# Nanobody mutations against a Pseudomonadota restriction endonuclease

Target, a restriction endonuclease from Pseudomonadota: MAVWLVRAGSAGEYEDKFISERRVYVTWSALDVDLSVFKLREDLQTELLSLYPDAKPRTLQNWSSQIWPFAQRMQVGDLIVLPLKTQPVVYIGKLFGDYQLAVNGPDPFFHWRAVEWIGEAIPRSNFSQDLLYSFGAFMTICRIQRNNAEERIRSMHRNGWQPESPRVS

Starting nanobody, numbered sequentially: QVKLEESGGGLVQAGRSLRLSCAASEHLSNLYVMGWFRQAPGKERESVAVILMKDGRTSYADSVKGRFTISRDNAKKTLYLQMNSLKPEDTAVYYCAANKYVGGDFDSWGQGTQVTVSS

Predicted starting complex, target first:
């Protein structure tokens, strides 16, 4: 069971949509092709270049590494961490369904997965500082692994999201 | 690549105000998002304020809400940060940042401007 950070827009503009629809989306505009058909991440990166010709190569590499796992690595049962920008809380959900392409959009909502949100929003204060640092990454989609995060978040899930005992670290 | 240049930093007494400017090399309507970030010595860079260019929606760090205001002047290709009721804790290098495309991270950054708040 992996743990994935997924943000709902640069200013949290999609937070209400993700929560109320019980979905997470890939929200890169104009990206309306089926992500599951790419055999290599480089093929996705080539598609991104055609859509975003002003983006630097390093930027396209970074974006492809964020988008790639949405269709190619995420699995039903993985956890989603959605830290809100509009409130000092975190939503945690479990991936419920497979990758879906909404051919009609609307833009940028072509790519989604169903999520079962686990209970209510969790105060940021319930998380140790090193986990909060991982939740503050400047990425829209990434796997959260640093500092044994996957096991720690699994443990917090089993214990009702109670704060860890962070006397050492 | 949009080029960004900050100005307006300096030394200011606590409780006073300062306005930062960020000149962009292209029309702001061509951008998805702009924002202000800051980094104090020995600390991680943190988000201060963000604005979406399409509809003007803003987001602020909790530590600056009610004191700082992000705004823009499309005709001048300039983003602003109005910083009121400054505290010594606001001392940092302030960076302007932008991204052209919906869904991407901030990928264009200015060189930064120093803000020092004396008690």
């Amino acid at each position: 069971m992996a743990v994935w950070l997924v943000r709902a827009g640069s200013a949290g503009e999609y937070e209400d949509k993700f929560i109320s629809e019980r979905r997470v989306y890939v929200t890169w505009s104009a990206l309306d092709v089926d992500l599951s058909v790419f055999k290599l991440r480089e093929d996705l990166q080539t598609e991104l270049l055609s859509l975003y010709p002003d983006a630097k190569p390093r930027t396209l590499q970074n974006w492809s590494s964020q988008i790639w796992p949405f269709a190619q690595r995420m699995q039903v049962g993985d956890l989603i961490v959605l830290p809100l920008k509009t409130q000092p809380v975190v939503y945690i959900g479990k991936l419920f369904g497979d990758y879906q392409l909404a051919v009609n959009g609307p833009d940028p909502f072509f790519h989604w997965r169903a999520v079962e949100w686990i209970g209510e929003a969790i105060p940021r204060s319930n998380f140790s500082q090193d986990l909060l640092y991982s939740f503050g990454a400047f990425m829209t989609i990434c796997r959260i692994q640093r500092n044994n995060a996957e096991e720690r978040i699994r443990s917090m899930h089993r214990n009702g999201w109670q704060p860890e005992s962070p006397r050492v670290s | 690549q949009v080029k960004l240049e900050e100005s307006g930093g300096g030394l200011v007494q606590a409780g006073r105000s300062l306005r930062l400017s960020c000149a962009a090399s292209e029309h702001l309507s061509n951008l998805y998002v702009m924002g202000w970030f800051r980094q104090a010595p020995g600390k991680e860079r943190e988000s201060v304020a963000v604005i979406l260019m399409k509809d003007g929606r803003t987001s602020y760090a909790d530590s600056v809400k009610g004191r700082f205001t992000i705004s823009r002047d499309n005709a001048k290709k300039t983003l602003y940060l109005q910083m009121n009721s400054l505290k010594p804790e606001d001392t940092a290098v302030y960076y302007c940042a932008a991204n052209k495309y919906v869904g991407g991270d901030f990928d264009s950054w200015g060189q930064g401007t120093q803000v020092t708040v004396s008690s």

All structures and binding outcomes here were predicted by computation, not measured.

1. The first template was the starting nanobody. G104S changed a CDR3 glycine that grazed target S10, W28 and W63. Scoring it suggested poorer binding. The serine only brushed target S10, so it probably cost backbone freedom for nothing in return.

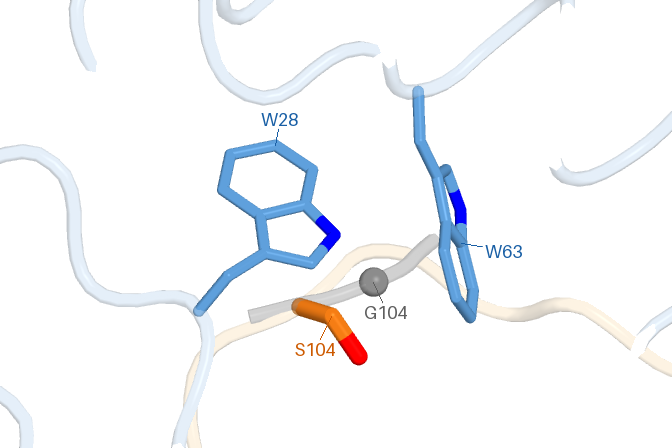
G104S, with the old residue gray, the new one orange and target W28 and W63 blue. The close-ups each come from a single predicted structure, whose polar contacts are dashed; the text follows the consensus of the predictions, so the two can differ.

2. Y32L replaced a CDR1 tyrosine that lay against target S10 and hydrogen-bonded to target E13. When it came to this mutant, predicted binding got much worse. No reliable pose emerged, but leucine cannot make that hydrogen bond, a plausible cause.

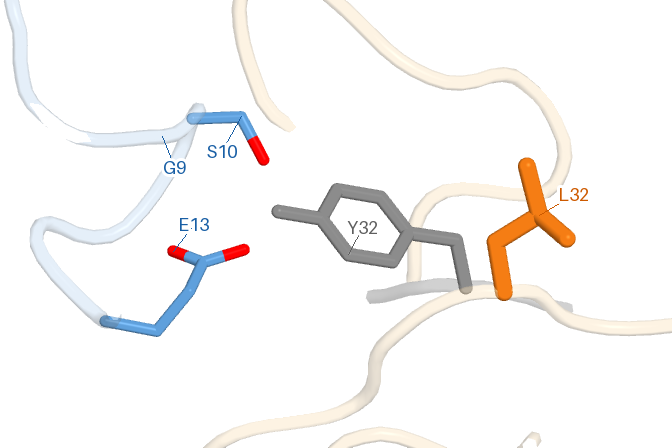
Y32L beside target G9, S10 and E13.

3. V102Q changed a CDR3 valine that touched target S29 and P108 and paired backbones with S29. With it, the binder was expected to bind more tightly. Glutamine kept those contacts, and its longer, polar side chain added a hydrogen bond to target Y14, the likely benefit. This mutant became the template.

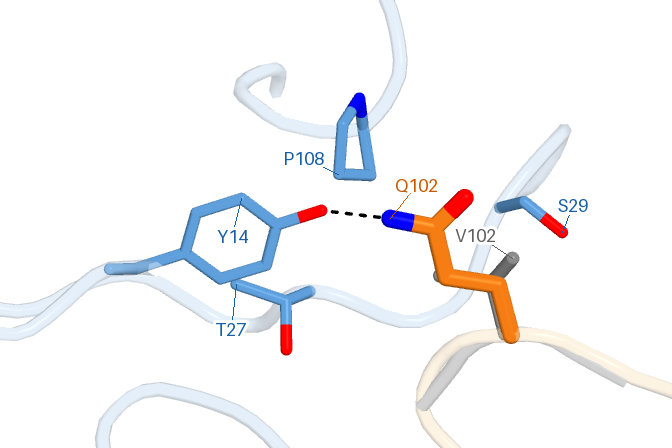
V102Q beside target Y14, S29 and P108.

4. G104H put a ring where the CDR3 glycine skimmed target S10, W28 and W63. The mutation lowered predicted affinity. Histidine met both tryptophans and made a backbone hydrogen bond to S10, but binder N99 and Y101 lost target W63, and binder D105 lost target N62. The ring apparently displaced its neighbours.

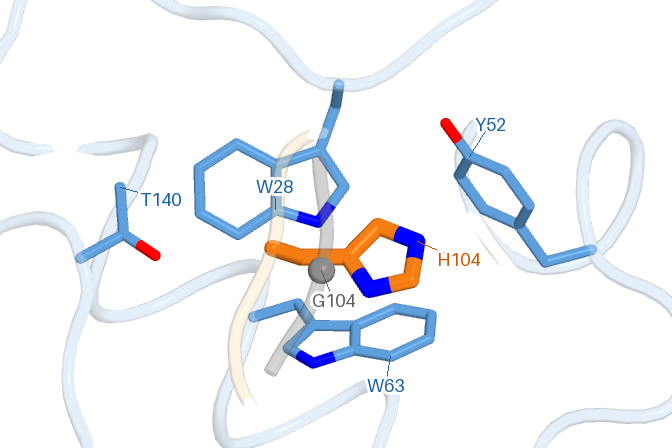
G104H among target W28, Y52, W63 and T140.

5. M53L, G104S and D105E came together. M53 in CDR2 had no lasting contact, while in CDR3, G104 touched the target lightly and D105 hydrogen-bonded to target N62 and Q66. The computed verdict was a gain, and all three entered the template. In a shifted pose, L53 stayed free, S104 rested on target W28 and W63, and E105 formed salt bridges with target R7 and K85 while touching S10, F138 and M139. Glutamate's longer reach may have helped, but no mutation could be credited alone, and G104S by itself had hurt the starting design.

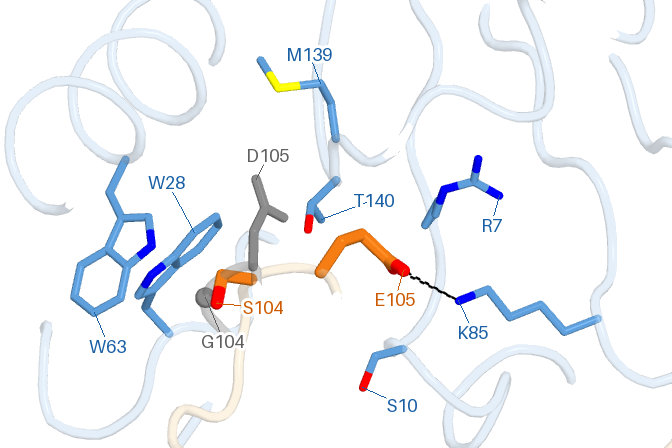
D105E and G104S among target R7, W28, W63, K85 and M139.

6. Y32H, G103V and S104Q altered the CDR1 tyrosine bonded to target E13, a CDR3 glycine whose backbone bonded to target T140, and the serine on target W28 and W63. Scoring them suggested far poorer binding. The pose moved, V103 took over the tryptophans, and Q104 met target G9 and T140. H32 lacked the bond to E13, and binder E105 lost its bridge to target R7. Either loss could have mattered.

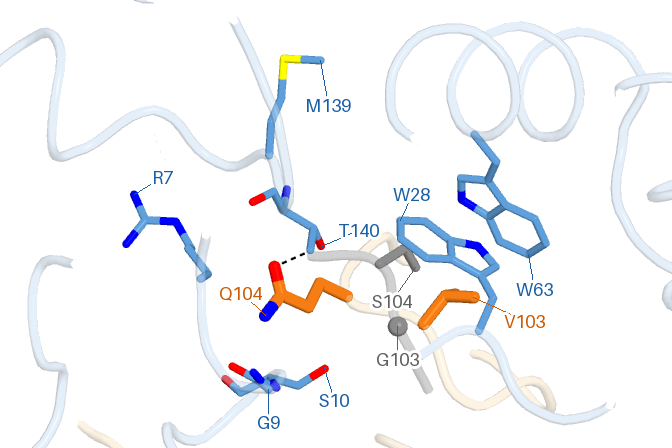
S104Q and G103V among target G9, S10, W28, W63 and T140.

7. V50S changed a CDR2 valine resting against target A11. Here predicted binding got better, and the mutant became the template. Serine still touched A11, and binder framework residue D62 gained a backbone hydrogen bond with target T86. The smaller side chain may have let the framework settle closer.

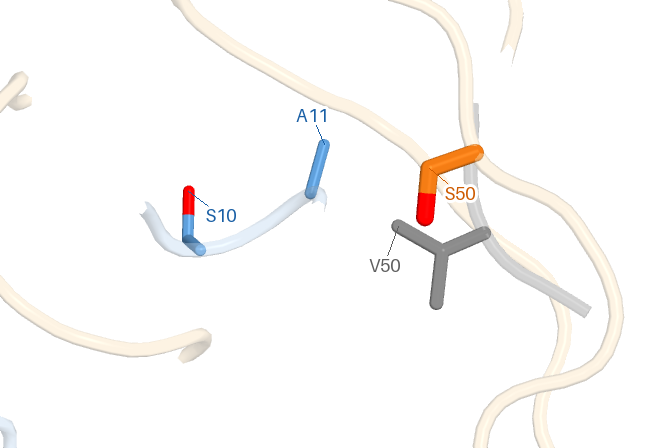
V50S beside target S10 and A11.

8. G103N added a side chain to the CDR3 glycine bonded to target T140. With it, the binder was expected to bind far less tightly. Asparagine kept that bond and reached target W28, but binder S104 left both target tryptophans and binder E105 lost its packing against target R7. The loop probably had to rearrange to make room.

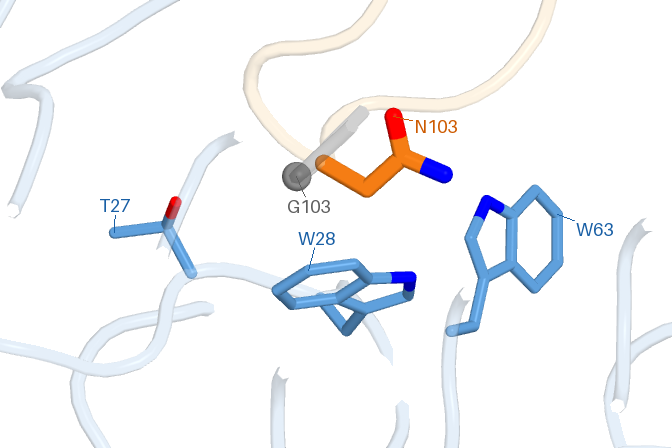
G103N beside target T27, W28 and W63.

9. Q102V, S104G and E105D restored the starting CDR3. The outgoing residues had engaged, respectively, target Y14 and P108, the two tryptophans, and the patch around R7 and K85. The reversal sharply lowered predicted affinity. V102 bonded to target S29, G104 to target S10, and D105 to target Q66 and T140, apparently a poor exchange for the salt bridges and aromatic contacts.

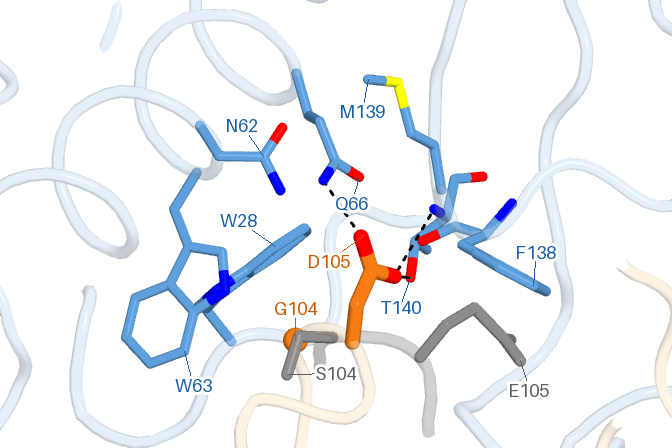
E105D and S104G among target W28, W63, Q66, M139 and T140.

10. V33L enlarged a CDR1 valine that only just reached target S10 and A11. The computed verdict was a large loss. The mutant could not be placed reliably, so no contacts explained the result, though leucine may have been too bulky.

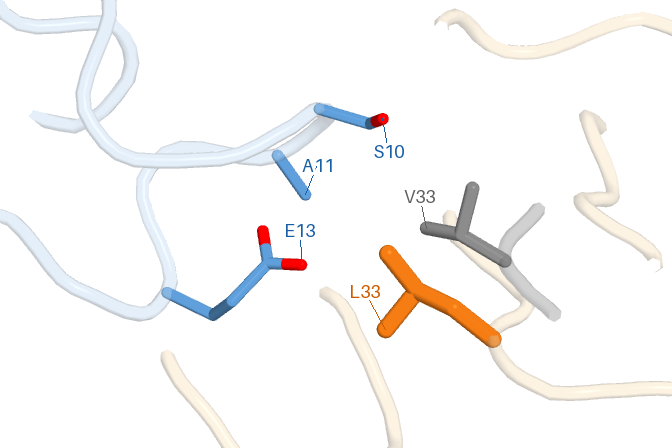
V33L beside target S10, A11 and E13.

11. G103W put an indole on the CDR3 glycine whose backbone held target T140. Scoring it suggested much poorer binding. Tryptophan kept that bond and spread over target W28, S29, Y52 and W63, and nearby binder residues gained bonds to target S10. However, binder Y101 lost target Y52, and binder S50 and S59 lost target A11. As with asparagine, a side chain here seemed to dislodge more useful contacts.

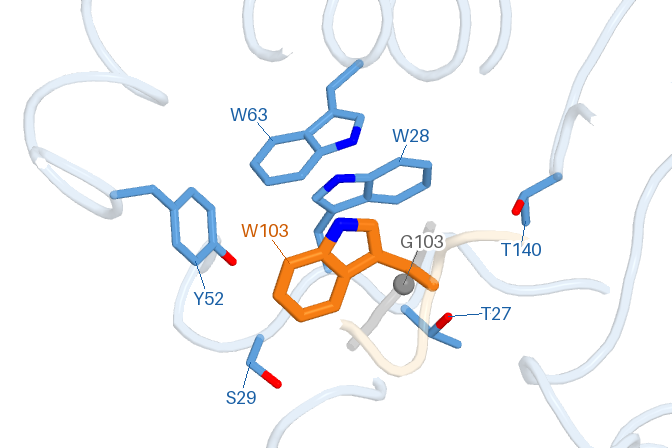
G103W among target W28, S29, Y52, W63 and T140.

12. S104D placed a charge at the CDR3 serine lying on target W28 and W63. For this mutant, predicted binding got far worse. Aspartate kept both contacts and added hydrogen bonds to target W63 and, through its backbone, S10, yet links to target A11 and T86 disappeared. Burying a carboxylate against aromatic rings probably cost more than those bonds repaid.

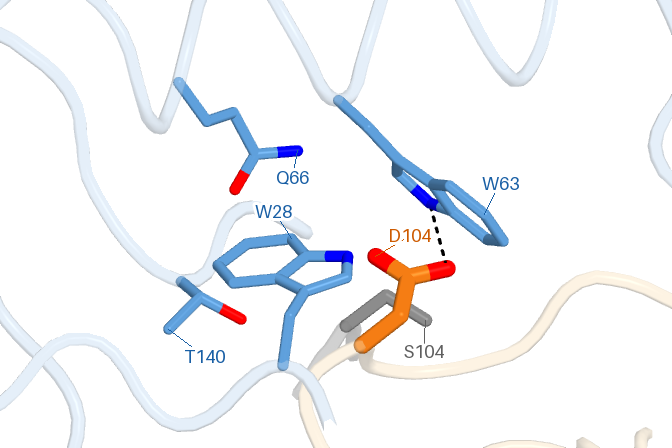
S104D among target W28, W63, Q66 and T140.

13. Y101V shrank a CDR3 tyrosine nestled against target Y52 and W63. With it, the binder was expected to bind less tightly. Valine reached both residues but presumably covered their rings less fully. The bond between binder D62 and target T86 was also lost.

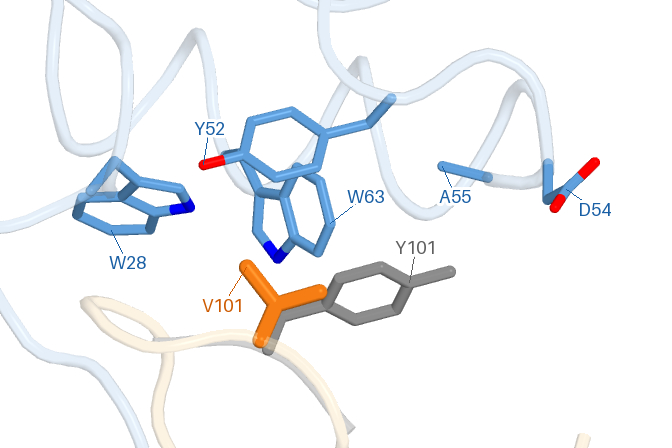
Y101V among target W28, Y52, D54 and W63.

14. Y32P in CDR1 came with E105D and F106I in CDR3. Y32 had bonded to target E13, E105 had bridged target R7 and K85, and F106 had touched target S10. Together the mutations greatly lowered predicted affinity. D105 kept both bridges and I106 still met S10, but P32 made no stable contact, and the shifted pose gave up links to target A11 and T86. Given Y32L, losing the tyrosine was a reasonable suspect, though not isolated here.

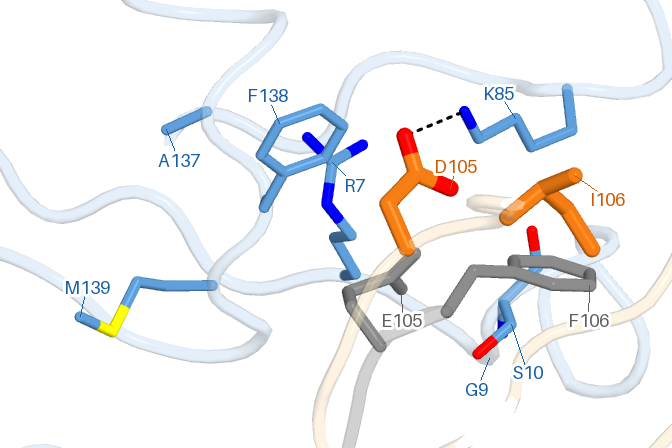
E105D and F106I among target R7, S10, K85 and F138.

15. Y101E swapped the CDR3 tyrosine on target Y52 and W63 for an acid. The computed verdict was a large loss, with no dependable pose to inspect. A negative charge likely suited this aromatic patch, near target D54, even less than the small hydrophobic valine had.

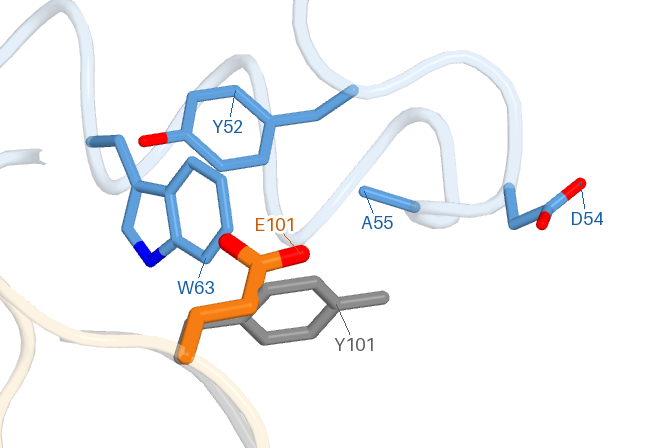
Y101E overlaid on the template's pose, with target Y52, D54, A55 and W63.

The best design was mutant 7, which carried V50S, M53L, V102Q, G104S and D105E and was predicted to bind far better than the start.

Final sequence: QVKLEESGGGLVQAGRSLRLSCAASEHLSNLYVMGWFRQAPGKERESVASILLKDGRTSYADSVKGRFTISRDNAKKTLYLQMNSLKPEDTAVYYCAANKYQGSEFDSWGQGTQVTVSS

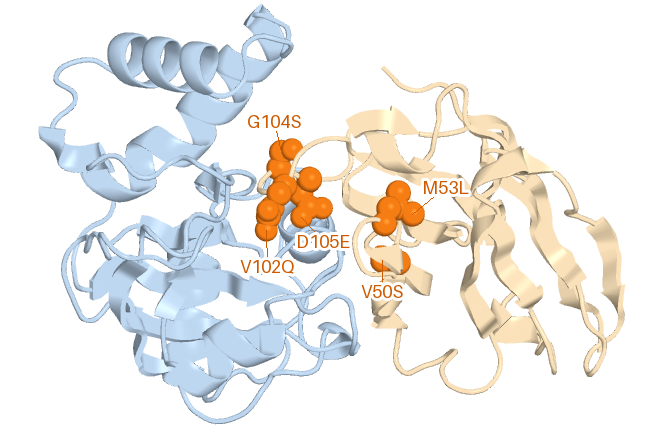
The final complex, with the target pale blue, the binder pale orange and the mutated side chains as orange spheres.

The predictions favored an interface carried by the binder's CDR3: an aromatic at 101 against target Y52 and W63, glutamine at 102 reaching target Y14, and glycine at 103 bonded to target T140. They also favored a small, neutral serine at 104 on target W28 and W63, though only in designs with glutamate at 105 bridging target R7 and K85. Outside that loop, they preferred binder Y32 for its bond to target E13, valine over leucine at 33, and serine at 50 beside target A11. They argued against replacing Y32, adding a side chain at 103, adding bulk at 104, or placing an acid at 101 or 104, where the binder faced the target's aromatic rings.